# Side-chain swaps in a minibinder against a bacterial TROVE domain-containing protein

A tryptophan is the landmark of this site on a bacterial TROVE domain-containing protein. It belongs to a largely nonpolar stretch of helix, bordered by loops and charged residues. The binder is a helical minibinder of 66 residues.

Target sequence: MLNAYGFEGPVWDAAKKQATNALVEVARRRGRIAYSELVAQITALSLEPHDPRLFHLLGEISSEEDAAGRGMLTAIVVHKFGDMQPGPGFFELAKSRGRNTKDMLACWIAEFNKVHDYWANKRAGT

Starting binder sequence: SQEEYERQVEEFKKMTPEEQERRIEQLFEENRKDPKSKVLQRLIMLFMKAADDQQFNRGGRKYARQ

All structures here are computed, and each reported effect reflects how a model rates the predicted interface, with nothing measured.

The tryptophan is the target's W108. In the starting design, the binder's second helix lies along target I109, F112 and N113 and reaches the arginines R30 and R32. Its third helix covers target L105, W108 and the loop from K80 to Q85. Every swap is in the binder, and each variant is built from and compared with the best design so far.

## The target's helical face and flanking charges

The predicted consequence of Q41→H is weakened binding. The binder's Q41 lies against target L105, A106 and I109, whereas the variant cannot be placed with confidence. A rigid ring may fit this surface less well than a slender, flexible amide. Q41 stays.

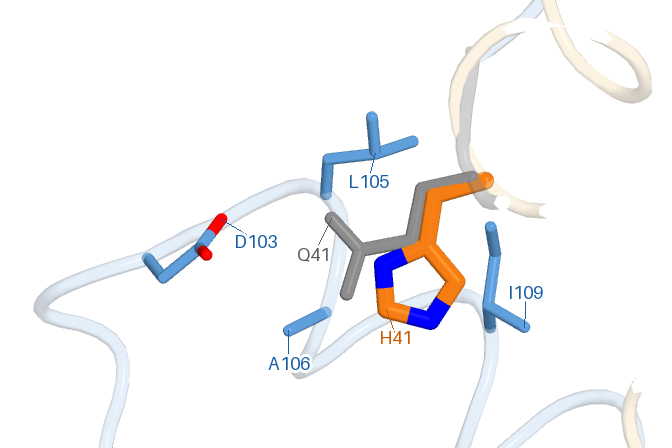
Q41→H near target D103, L105, A106 and I109, with the old side chain gray, the new one orange and target residues blue. Throughout, dashed lines are the polar contacts of just the one model drawn; the text follows the consensus of the predictions, so the two can differ.

The E21→L variant's predicted affinity for the target decreases. The binder's E21 forms a salt bridge with target R32, which leucine cannot do, and the variant's position on the target is uncertain. The missing charge is a plausible cause, and E21 is kept.

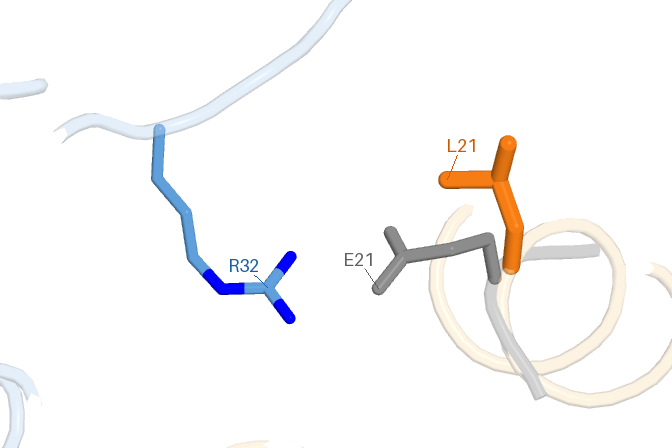
E21→L beside target R32, with the variant overlaid on the earlier pose.

For F28→Y, the model indicates a probable large impairment. The binder's F28 rests against target I109, F112 and N113, and no reliable arrangement emerges with tyrosine. The added hydroxyl may lack room or a hydrogen-bonding partner, so F28 remains.

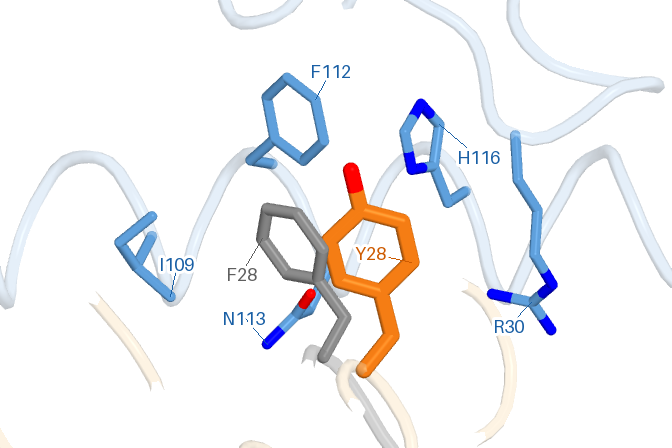
F28→Y among target R30, I109, F112, N113 and H116.

If R32→K is made in this binder, predicted binding goes up. Lysine keeps the arginine's salt bridge to target D117 and its contact with N113, but no longer sits close to the positive target R30. Reduced repulsion may explain the gain, which comes despite binder N31, Q41 and M45 losing contacts with target N113, A106 and Q85, respectively. K32 is carried forward.

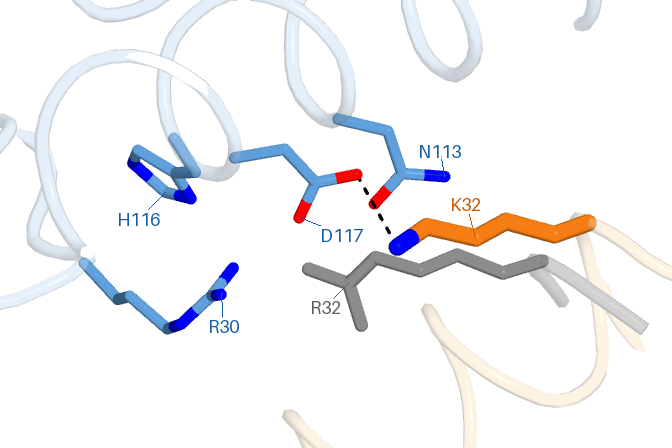
Binder R32→K near target R30, N113, H116 and D117.

## The binder's tail and second helix

The modelled consequence of A50→V, D53→E, G59→N and Y63→F together is strengthened binding. Binder positions 50 and 59 make no steady target contact before or after. E53 grazes target F81, while F63 gives up the tyrosine's contact with that ring, and binder M45 regains target Q85. These small shifts do not clearly explain the gain, and no single swap can be credited. All four are retained.

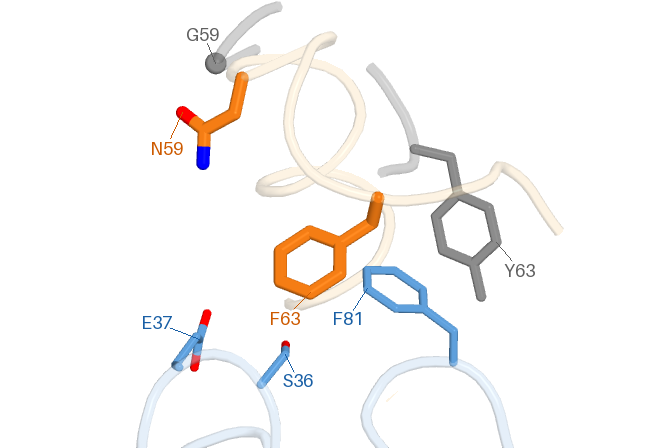
Y63→F and G59→N, shown with target S36, E37 and F81.

With E25→D, E29→P, E53→S and F63→I, predicted affinity decreases sharply, and the model finds no dependable placement. The binder's E25 has a salt bridge to target R30 that a shorter aspartate may not preserve, and proline at 29 probably disrupts the second helix. Binder E53 and F63 have little or no target contact to lose. The cause cannot be isolated, and the set is dropped.

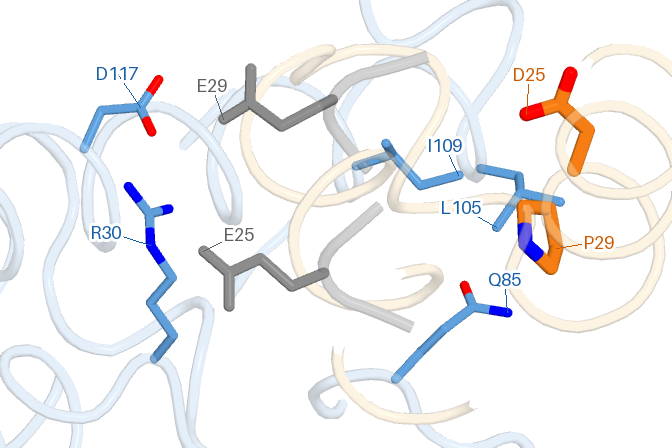
E25→D and E29→P overlaid on the earlier pose, with target R30, Q85, L105, I109 and D117.

N31→Y with K49→L is, by prediction, a probable large impairment. The binder's N31 touches target I109, and its K49 donates a hydrogen bond to the backbone of target G82. The variant has no trustworthy pose. Tyrosine may crowd the target helix and leucine cannot supply the side-chain hydrogen bond, so either could be responsible. Neither is kept.

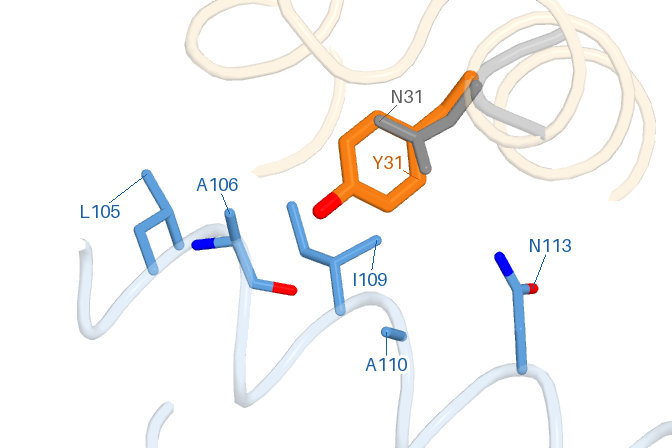
N31→Y overlaid on the earlier pose, beside target L105, A106, I109, A110 and N113.

If E29→D is introduced, modelled binding goes down. The binder's E29 sits near the like-charged target D117, and the shorter aspartate has no steady contact, which might seem helpful. However, binder F28 loses a backbone hydrogen bond to target N113. Aspartate is a poorer helix former than glutamate and may unsettle this turn. E29 stays.

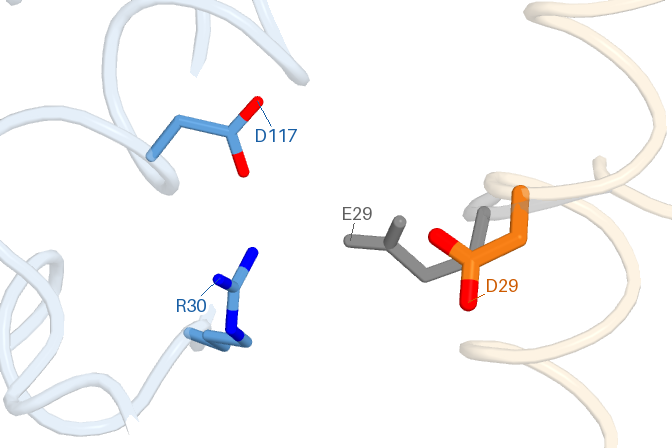
E29→D, shown with target R30 and D117.

The expected consequence of F28→R with M48→D is greatly weakened binding. The binder's F28 covers target I109 and F112, and its M48 touches target R32, M84, W108 and F112. The variant cannot be docked convincingly, probably because both swaps put charges against mostly nonpolar surface. The pair is discarded.

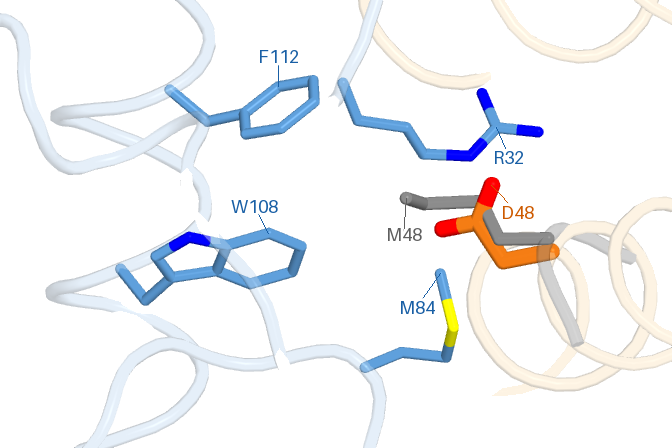
M48→D overlaid on the earlier pose, among target R32, M84, W108 and F112.

## The binder's loop and the edges of the site

The K36→H variant's computed affinity increases. In the loop between the binder's second and third helices, K36 has no steady partner, whereas H36 rests against target D103 and hydrogen-bonds to it. The compact ring may hold a donor in place better than a mobile lysine does. Although binder M45 loses contact with target L105, this becomes the best design so far.

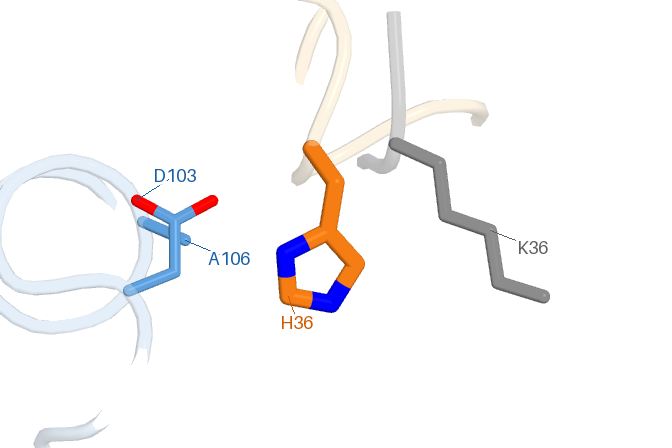
K36→H beside target D103 and A106.

M48→L registers in the model as a probable impairment. Leucine keeps the methionine's contacts with target R32 and M84 but loses W108. The shorter, branched side chain appears unable to reach the tryptophan in this design, which may account for the decline. The swap is not adopted here.

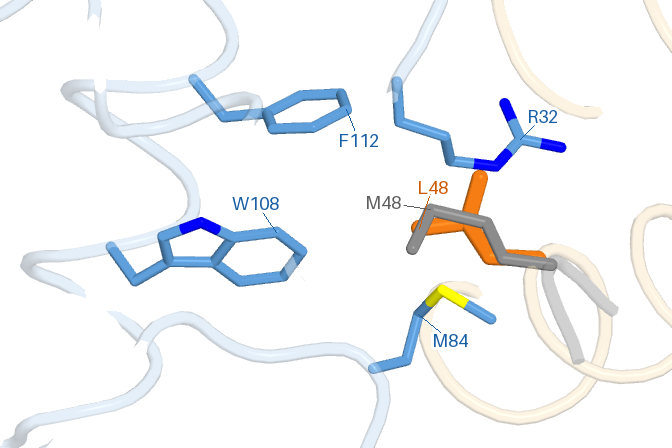
M48→L among target R32, M84, W108 and F112.

If E29→D is combined with A64→I, predicted binding goes down. Binder position 29 again moves out of range of target D117, and position 64 has no steady target contact with either residue. The contacts do not explain the loss, though it matches the result for E29→D alone. Both swaps are dropped.

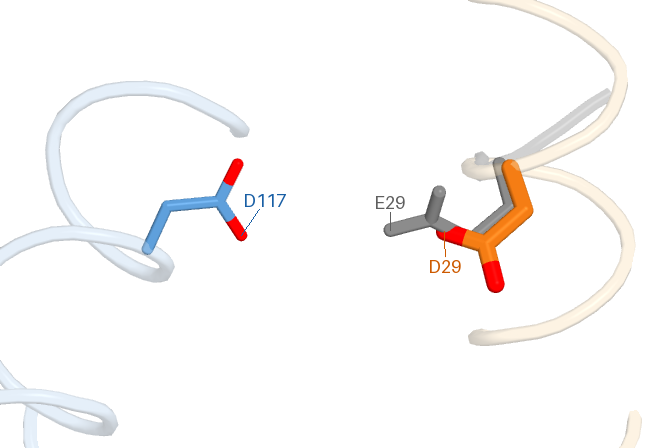
E29→D, shown with target D117.

The predicted consequence of F56→Y is essentially preserved binding. Either ring lies against target F81, and the hydroxyl adds no new contact, suggesting that the aromatic ring is what this position contributes. The best design so far keeps F56.

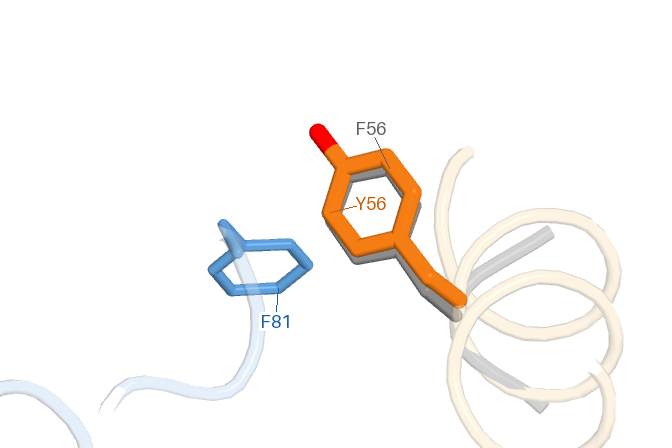
F56→Y against target F81.

With E21→N and N31→Q, the variant's modelled affinity decreases. Binder N21 loses the salt bridge to target R32, while Q31 still touches target I109. The backbone hydrogen bond from binder F28 to target N113 also disappears. The lost charge fits the result for E21→L, but a contribution from Q31 cannot be excluded. Neither swap is retained.

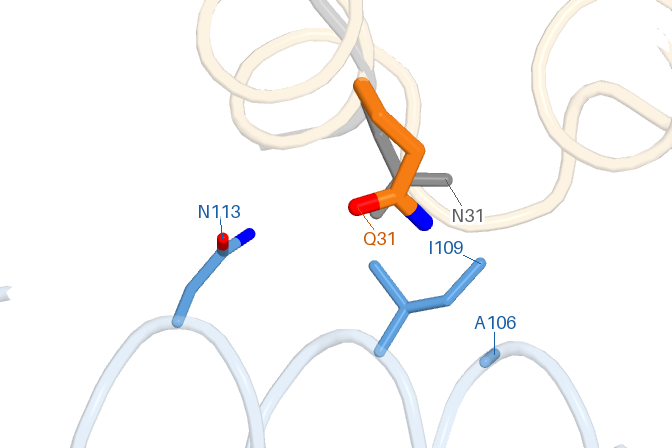
N31→Q near target A106, I109 and N113.

## The nonpolar center and its surroundings

For F28→W, the prediction is a probable large impairment. The phenylalanine's contacts with target I109, F112 and N113 give way to an uncertain pose. Tryptophan is aromatic but considerably bigger, and together with the tyrosine result this suggests a space closely matched to phenylalanine. F28 stays.

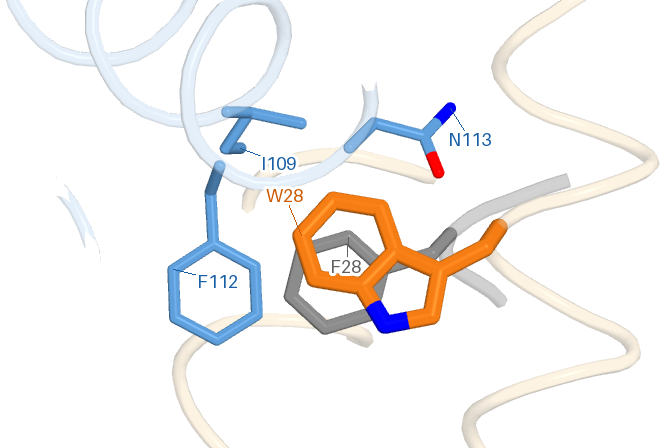
F28→W beside target I109, F112 and N113.

If F28→D, P35→E, H36→R and A51→L are made together, computed binding goes down steeply, with no credible placement. The swaps replace the binder's F28 ring with a charge and remove the histidine that bonds to target D103. Binder P35 and A51 only brush target A106 and R32, respectively. Losing F28 may be enough, given the other results there, but the effects are not separable. None is kept.

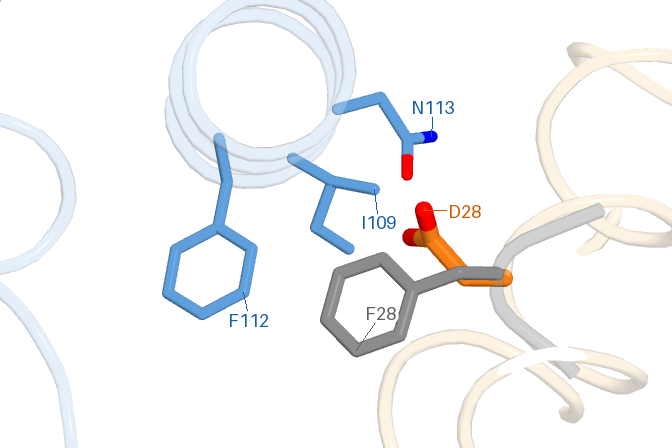
F28→D overlaid on the earlier pose, near target I109, F112 and N113.

The modelled consequence of Q41→V with A51→K is much weaker binding, and the variant's pose is unresolved. By this stage the binder's Q41 hydrogen-bonds to target D103 as well as touching L105 and I109, and valine cannot make that bond. Lysine at 51 would also bring a positive charge near target R32. Either could hurt, and both are discarded.

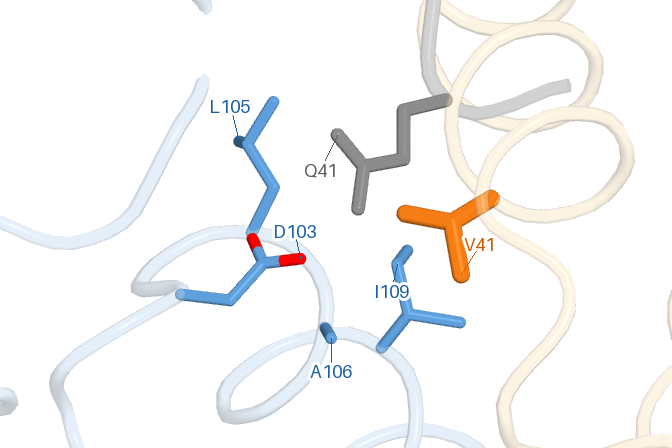
Q41→V near target D103, L105, A106 and I109.

With M45→L and F56→Y, predicted affinity increases. The binder's M45 touches target M84, Q85 and W108, whereas L45 contacts L105 and W108, shifting from the target's loop toward its helix. Binder Y56 stays against target F81. Because F56→Y alone makes little difference in the same design, the leucine probably supplies the gain, perhaps through a closer nonpolar fit. Both are carried forward.

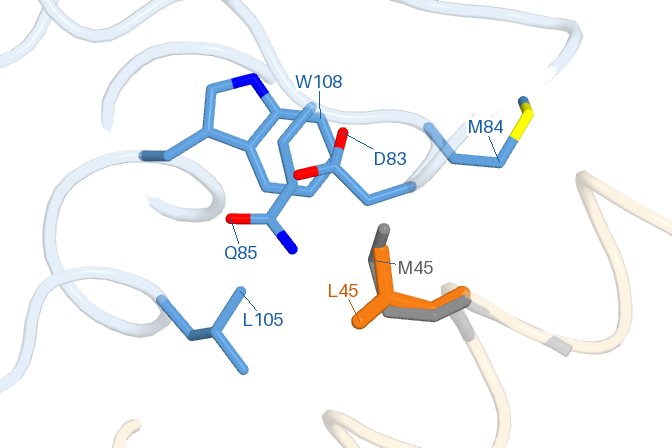
M45→L among target D83, M84, Q85, L105 and W108.

N31→T with M48→L is computed to be a probable improvement. Binder T31 keeps contact with target I109 and adds a hydrogen bond to N113, while L48 again retains target R32 and M84 but loses W108. Binder D52 gains contact with target M84, K49 loses it, and Q41 and I44 lose target I109. Since M48→L alone is unfavorable in an earlier design, the threonine may drive the gain, but the neighboring L45 could also change how L48 fits. Both are retained.

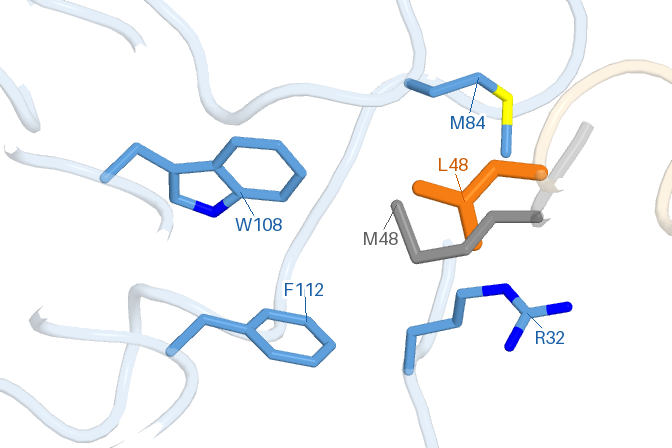
M48→L in the variant that also carries N31→T, with target R32, M84, W108 and F112.

## The resulting interface

The best design overall carries N31→T, R32→K, K36→H, M45→L, M48→L, A50→V, D53→E, F56→Y, G59→N and Y63→F. Its predicted binding is far better than that of the starting design, and its interface is modelled with confidence.

Final binder sequence: SQEEYERQVEEFKKMTPEEQERRIEQLFEETKKDPHSKVLQRLILLFLKVADEQQYNRNGRKFARQ

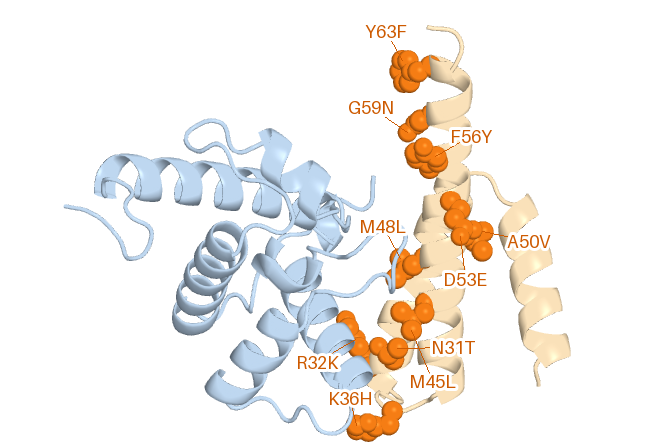
The whole final complex, with the target pale blue, the binder pale orange and side chains that differ from the start as orange spheres.

The predictions favor phenylalanine at binder position 28, against target I109, F112 and N113, and every variant that replaces it fares far worse. Nearby, they favor nonpolar side chains at binder positions 45 and 48. Leucine suits 45, facing target L105, while leucine at 48, facing target R32 and M84, appears to depend on the accompanying swaps. Direct contact with W108 is absent from the final interface. At the edge, either phenylalanine or tyrosine at binder position 56 covers target F81.

Around this center, the predictions favor matched polar partners. Target D103 takes hydrogen bonds from binder H36 and Q41 and a salt bridge from K38. Target N113 bonds to binder T31 and the F28 backbone, and target D117 pairs with binder K32. Binder E21 and E25 face target R32 and R30, while binder K49 and D52 bond to the backbone of the target's loop at G82 and F81.

The changes to avoid, by these predictions, are larger rings at binder position 28, charges in the nonpolar center, loss of the acid at 21 or the glutamine at 41, and helix-weakening residues at 29, even when they remove an apparent charge conflict.